Design review of a minibinder against a nuclear transport factor 2 family protein

The target is a nuclear transport factor 2 family protein from Pseudomonadota, possibly one domain of it. Its site combines a helical surface of charged and nonpolar side chains with a pocket lined largely by aromatic residues. The structures and binding outcomes described here are all computed rather than measured.

Target sequence: MTELDDLRRAAIAWCDAWNRRDLDSVMAHYADAVEFNSPTVRERWGRNDGWLRGKDELRANFAIGIAKEGLHFEFIDILYGANATCILYRRENGAIVADLVEFDGSRHAIRVVACYGMPRDR

Starting binder, 78 residues: MSEEEIEKARLKPLVDLYERQAENAEKKGDESVADLVKEFKELVKKAKKATDPEEIKKIVEKLAEIAIKIFKNSEYAH

The predicted pose of the binder on its target:
């Protein structure tokens, strides 16, 4: 079993955790000191630079998202960087979303930038 | 430092985060959730005044529930 196979499996498990609405399983992918960037941060928390810091802030944000009606994360693919990945998936409104993920030494996400595509008819 | 003081120190940044959310929700001015935002703001005030960590935790749990309702139409999930 390769390191790349492990990263892909973790990305699929991450999507599955969202689809099960299992917040604890989602949060397990992240480092305690995670830095997380997303349009949700501007929308929900009024932080213009889009950053949340630490698991407590991240959990508060994800608790809103996990409750969303019709929530679905369809895994598409994963791209591999140096100690990093880009996870590509499709949301329930048809938008393609990309998470650029950097890992700490324990393979937990420590810095993430989430980038949303536009909603689509599908 | 007492166990109570340690727990309060852990909870304070989270209460500050929810205070920021309350200010943001008020600025948006969405009338469909105006009563929820009013309740949310009152709970933030209570959490900031409370001295018992268990009381603060219960208020934070309620804030999380109300936040879901306020932002139910959000375009994004995470």

Each variant is made from the best design so far, the incumbent, and compared with it.

The first variant is Ala67Leu, in the binder's third helix, where alanine rests against target Ile64. It is expected to reduce affinity greatly. Leucine reaches target Trp45 as well, but binder Gln21 and Asn24 lose their hydrogen bonds to the backbone of target Arg44. The added bulk may displace the first helix.

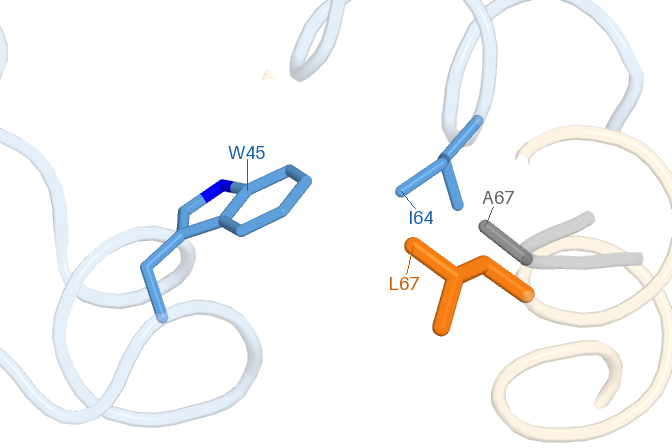
Ala67Leu beside target Trp45 and Ile64, with the old side chain gray, the new one orange and target residues blue. Dashes in these pictures mark polar contacts in a single prediction; a bond that most other predictions lack is treated as absent in the text.

Leu17Tyr replaces a first-helix leucine lying against target Trp45 and Glu57. The calculation disfavors it. Tyrosine keeps both neighbors, hydrogen-bonds to Trp45 and reaches target Arg47 and Ala60, so the contacts do not explain the decline.

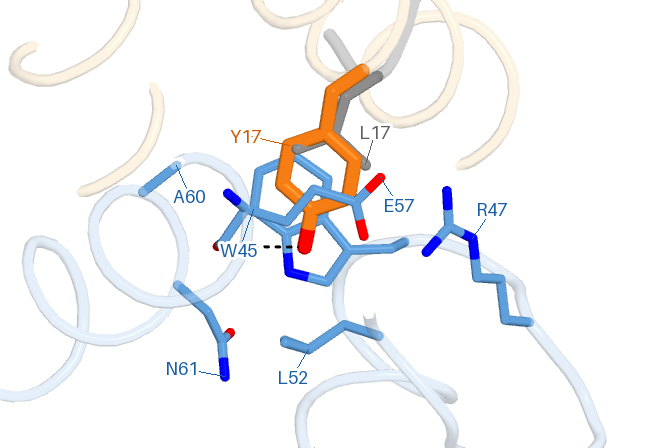
Leu17Tyr among target Trp45, Arg47, Glu57 and Ala60.

Leu14Lys, Arg20Ile, Glu75Tyr and Tyr76Ile come together. Binder Leu14 and Glu75 only graze the target, Arg20 meets target Trp45 and Arg47, and Tyr76, in the binder's tail, covers target Pro39, Thr40 and Tyr116. This variant is expected to be a weaker binder. Ile76 keeps that packing but loses a backbone hydrogen bond to target Arg44, and Ile20 makes little contact. Either could contribute.

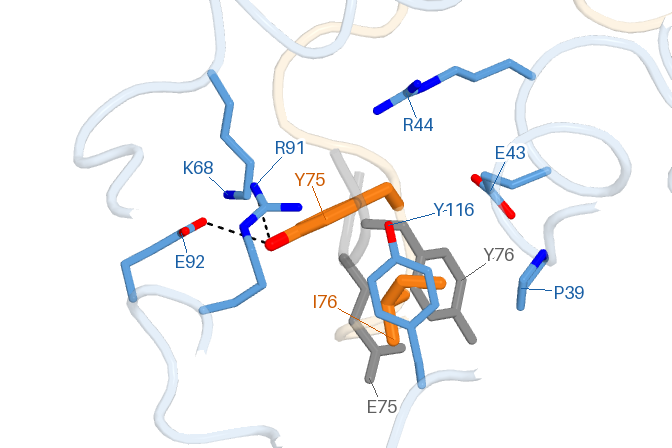
Tyr76Ile and Glu75Tyr near target Pro39, Arg44, Lys68 and Tyr116.

Gln21Met alters a first-helix glutamine that touches target Trp45 and hydrogen-bonds to the backbone of target Arg44. The change is expected to enhance affinity greatly and is carried forward. Methionine gives up the bond and lies against both residues. A flexible nonpolar chain probably suits the tryptophan ring and the arginine's hydrocarbon stem better than an amide, which is costly to remove from water.

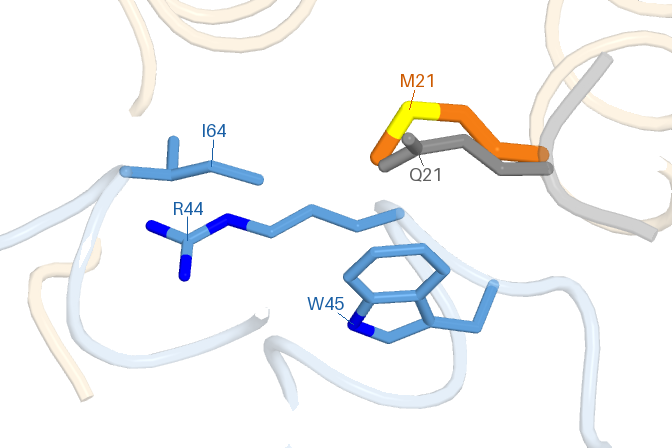
Gln21Met with target Arg44, Trp45 and Ile64.

Next are Tyr18Val, Met21Ala and Lys72Tyr. Binder Tyr18 shares target Trp45 with Met21, while Lys72 brushes target Lys68. By the model, this variant is far less likely to bind. It cannot be placed reliably on the target, perhaps because shrinking both helix residues strips the cover from Trp45.

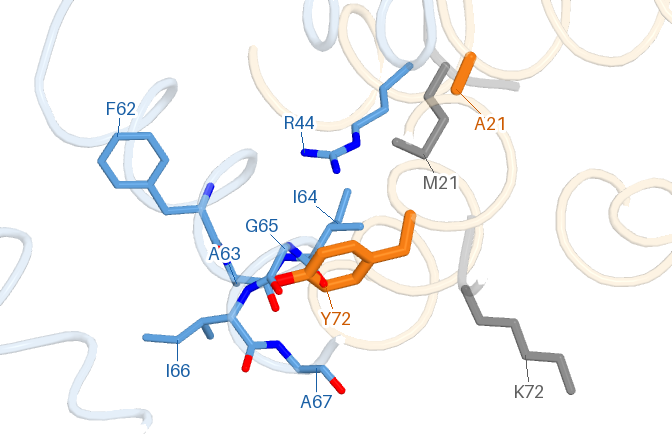
Met21Ala and Lys72Tyr, overlaid on the earlier design's pose, near target Arg44, Ile64 and Ala67.

Met21Gln, Lys27Ala, Lys28Phe and His78Asn span the first helix and tail. Binder Met21 lies on target Arg44 and Trp45, Lys27 has no steady partner, Lys28 bonds to the backbone of target Glu43, and His78 fills the aromatic pocket. The calculation strongly disfavors the set. Phe28 loses contact, and Asn78 touches less of the pocket while keeping hydrogen bonds to target Tyr89, Asp99 and Tyr116. Restoring Gln21 is a likely cost, given the isolated comparison at that position.

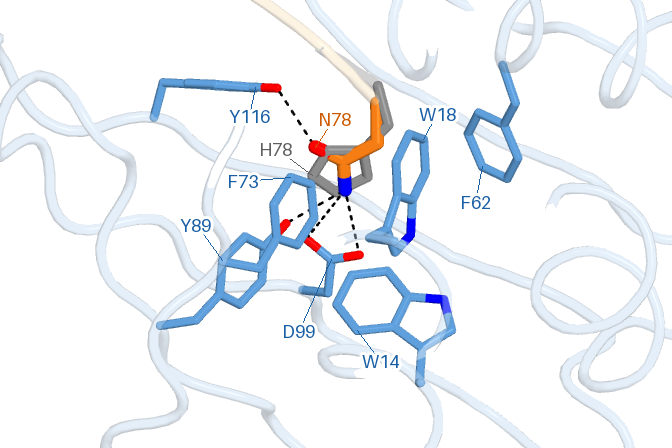
His78Asn among target Trp18, Phe62, Tyr89, Asp99 and Tyr116.

Leu17Lys, Tyr18Phe and Ala77Gly change helix residues that touch target Trp45 and a tail alanine that contacts target Arg44, Phe73 and Tyr116. A much weaker binder is expected. Lys17 and Phe18 still reach Trp45, but Gly77 leaves Phe73 and switches a backbone hydrogen bond from target Arg44 to Arg91. Glycine may loosen the tail, though its effect is not isolated.

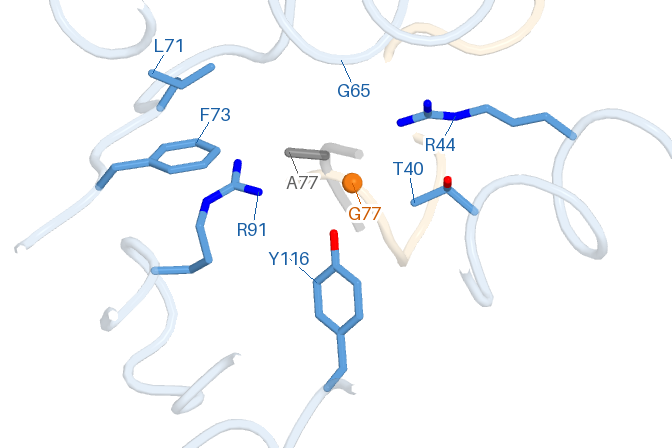
Ala77Gly near target Arg44, Phe73, Arg91 and Tyr116.

Ala67Leu returns, now with binder Met21 present and the alanine still against target Ile64. It is expected to reduce affinity. Leucine keeps that contact, while binder Tyr18 and Arg20 lose interactions with target Trp45. Again, bulk here seems to disturb the first helix.

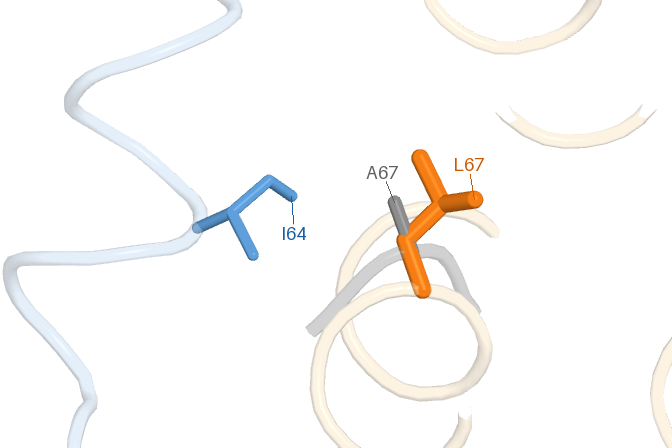
Ala67Leu beside target Ile64.

Another variant combines Arg20Gly, Asn73Asp, Ser74Asp and Glu75Pro. Binder Arg20 bonds to the target backbone but sits near the like charge of target Arg47, Ser74 hydrogen-bonds to target Glu43 and Lys68, and the other two make little or no contact. The calculation favors this variant, which becomes the incumbent. Asp74 forms salt bridges with target Arg44 and Lys68, and binder Lys28 gains one with Glu43. Better charge pairing is a plausible reason, with Gly20 removing a repulsion, and Pro75 may also stiffen the tail.

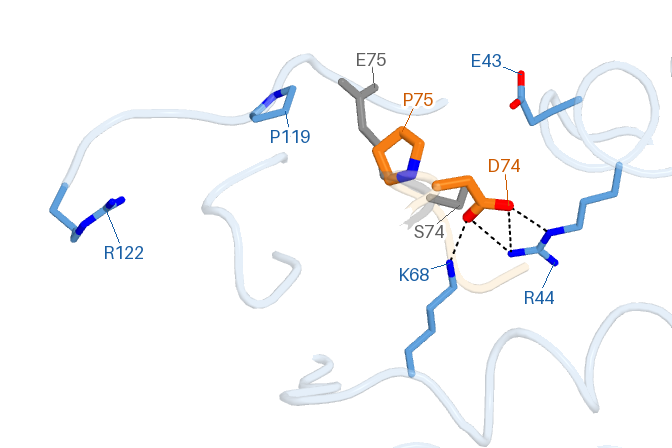
Ser74Asp and Glu75Pro with target Glu43, Arg44 and Lys68.

Asp16Gly removes a first-helix side chain with no steady target partner. Predicted affinity is essentially unchanged, and the incumbent stays. Glycine makes no lasting contact either, consistent with a position outside the interface.

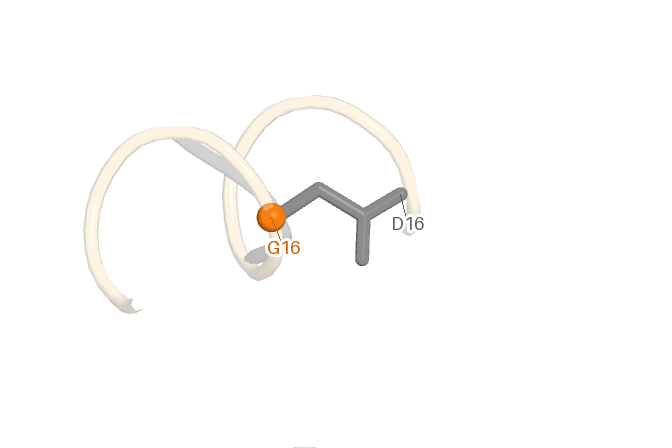
Asp16Gly, with no target residue near enough to draw.

Tyr18Phe, Met21Ile, Asp73Val and Tyr76Ile follow. Binder Tyr18 and Met21 meet target Trp45, Asp73 skims target Lys68, and Tyr76 lies across target Pro39, Thr40, Glu43 and Tyr116. The model finds binding far less likely and gives no dependable arrangement of the complex. Isoleucine branches close to the backbone and may fit poorly at 21 or 76, but the cause is unresolved.

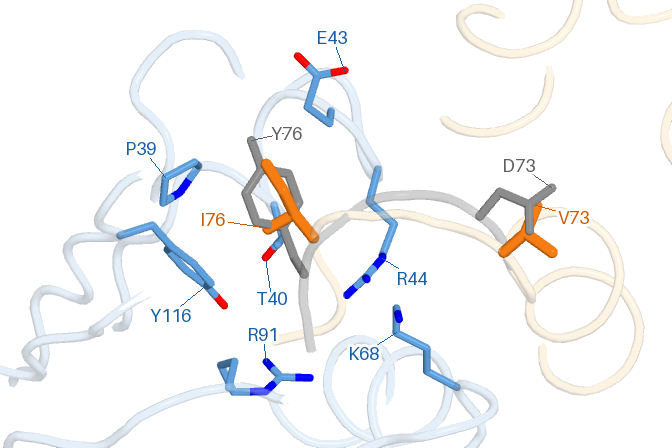
Tyr76Ile and Asp73Val near target Pro39, Thr40, Lys68 and Tyr116.

Asn24Asp, Phe71Gln and Ala77Phe each replace a partner of target Arg44: Asn24 bonds to its backbone and that of target Glu43, Phe71 leans on it, and Ala77 bonds to it through the main chain. Affinity is expected to fall. Gln71 keeps its contact, but Asp24 loses the backbone bonds, and Phe77 moves from target Phe73 toward Lys68, Arg91 and Glu92. Aspartate lacks asparagine's hydrogen-bond donor, and phenylalanine may be too large for the alanine's place.

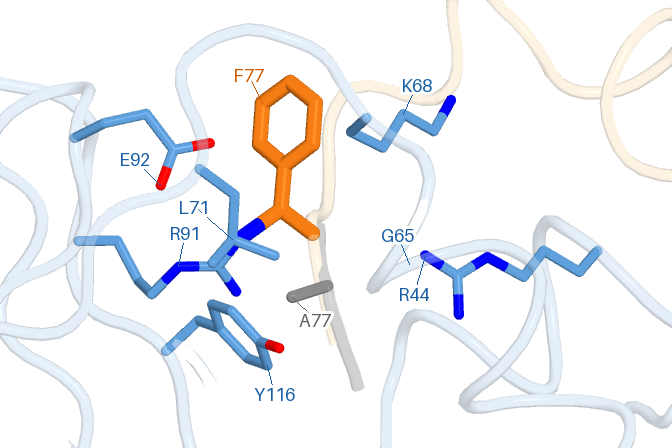
Ala77Phe among target Arg44, Lys68, Arg91 and Glu92.

Gly20Pro, Met21Gln, Ile66Val and Asp74Ser are tried together. Binder Gly20 grazes target Trp45, Met21 rests on it, Ile66 has no steady partner, and Asp74 pairs with target Arg44 and Lys68. The result is strongly disfavored by the calculation. Ser74 loses the salt bridges, and Gln21 resumes its backbone bond. Both reversions probably cost something, and proline may distort the helix.

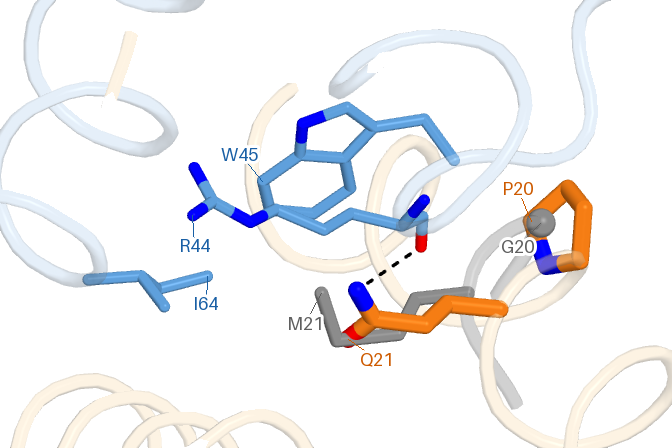
Met21Gln and Gly20Pro beside target Arg44, Trp45 and Ile64.

Ile68Leu, Phe71Glu, Asp74Phe and Tyr76Met cover the third helix and tail. Binder Ile68 touches target Ile64 and Ala67, and the others all engage target Arg44. By the model, the variant is less likely to bind. Glu71 gains a salt bridge to Arg44 and Met76 keeps the tyrosine's contacts, but Phe74 forfeits the aspartate's bridges and Leu68 leaves target Ala67. Those losses may outweigh the gain.

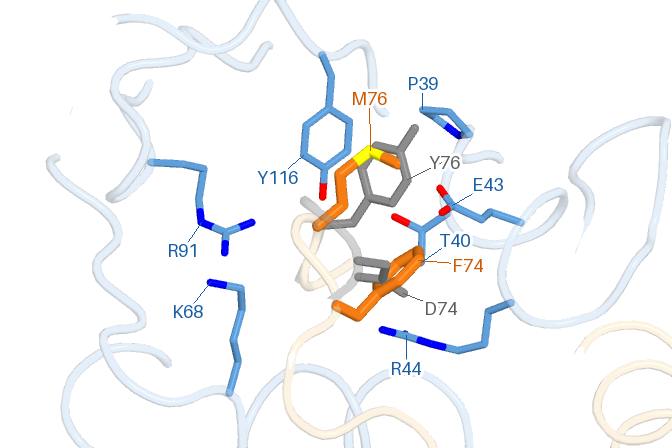
Tyr76Met and Asp74Phe with target Pro39, Glu43, Arg44 and Lys68.

Asn24Ser, Tyr76Asp and Ala77Gly alter residues that hydrogen-bond to target Arg44 and touch target Trp45, Pro39 and Phe73, respectively. The set is expected to reduce affinity. Ser24 retains only the bond to target Glu43, Asp76 turns toward target Lys68 and Arg91 near the like-charged Glu92, and Gly77 hardly engages. Lost packing and hydrogen bonds are the likely cause.

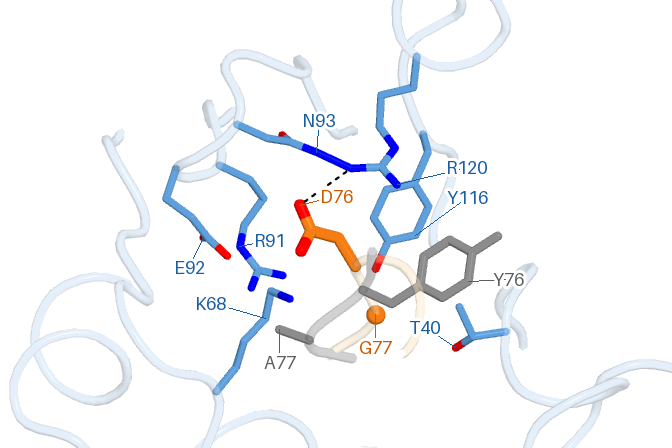
Tyr76Asp and Ala77Gly near target Lys68, Arg91, Glu92 and Asn93.

Pro13Lys, Pro53Val and His78Asn replace two helix prolines without steady target contacts and the histidine in the pocket. This variant is expected to be a stronger binder, and all three changes are kept. Asn78 lies against target Trp18, Phe62 and Phe73 and preserves hydrogen bonds to target Tyr89, Asp99 and Tyr116, but no longer reaches Trp14, Phe36 or Ala114. The contacts offer no clear explanation. Removing prolines may steady the helices, although no change is tested alone.

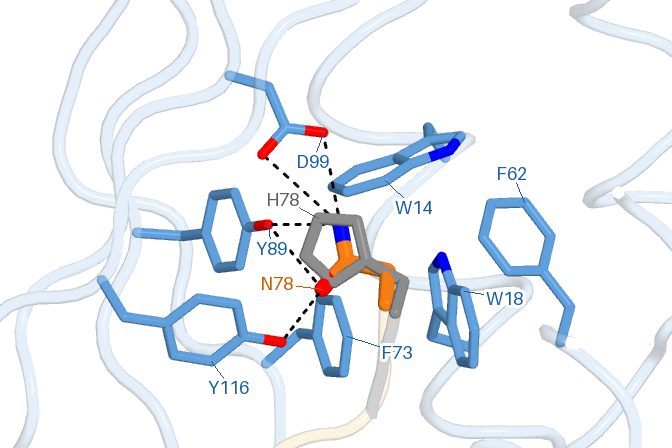
His78Asn with target Trp14, Trp18, Phe73, Tyr89 and Asp99.

This last variant is the best overall and, by the model, far more likely to bind than the start. It carries Pro13Lys, Arg20Gly, Gln21Met, Pro53Val, Asn73Asp, Ser74Asp, Glu75Pro and His78Asn.

Final sequence: MSEEEIEKARLKKLVDLYEGMAENAEKKGDESVADLVKEFKELVKKAKKATDVEEIKKIVEKLAEIAIKIFKDDPYAN

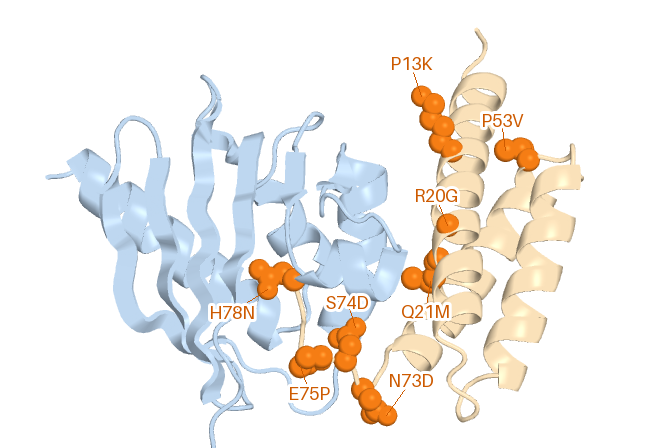
The final complex, with the target pale blue, the binder pale orange and side chains that differ from the start as orange spheres.

The predictions favor a first helix that covers target Trp45 with Leu17, Tyr18 and Met21, the methionine being the only gain shown in isolation. They also favor a hydrogen-bond donor at binder position 24 and complementary charges, with binder Lys28 facing target Glu43 and Asp74 pairing with target Arg44 and Lys68. On the binder's third helix, small Ala67 and nonpolar Ile68 meet target Ile64, while Phe71 rests on target Arg44. The preferred tail has tyrosine at 76, alanine at 77 and a polar residue at 78, asparagine or histidine, that hydrogen-bonds inside the pocket.

The calculation argues most directly against leucine at binder position 67, tyrosine at 17 and glutamine at 21. Combined changes suggest, less firmly, avoiding smaller side chains at binder positions 18 and 21, proline within helices, loss of the acid at 74, replacement of Tyr76, and either glycine or a bulky ring at 77.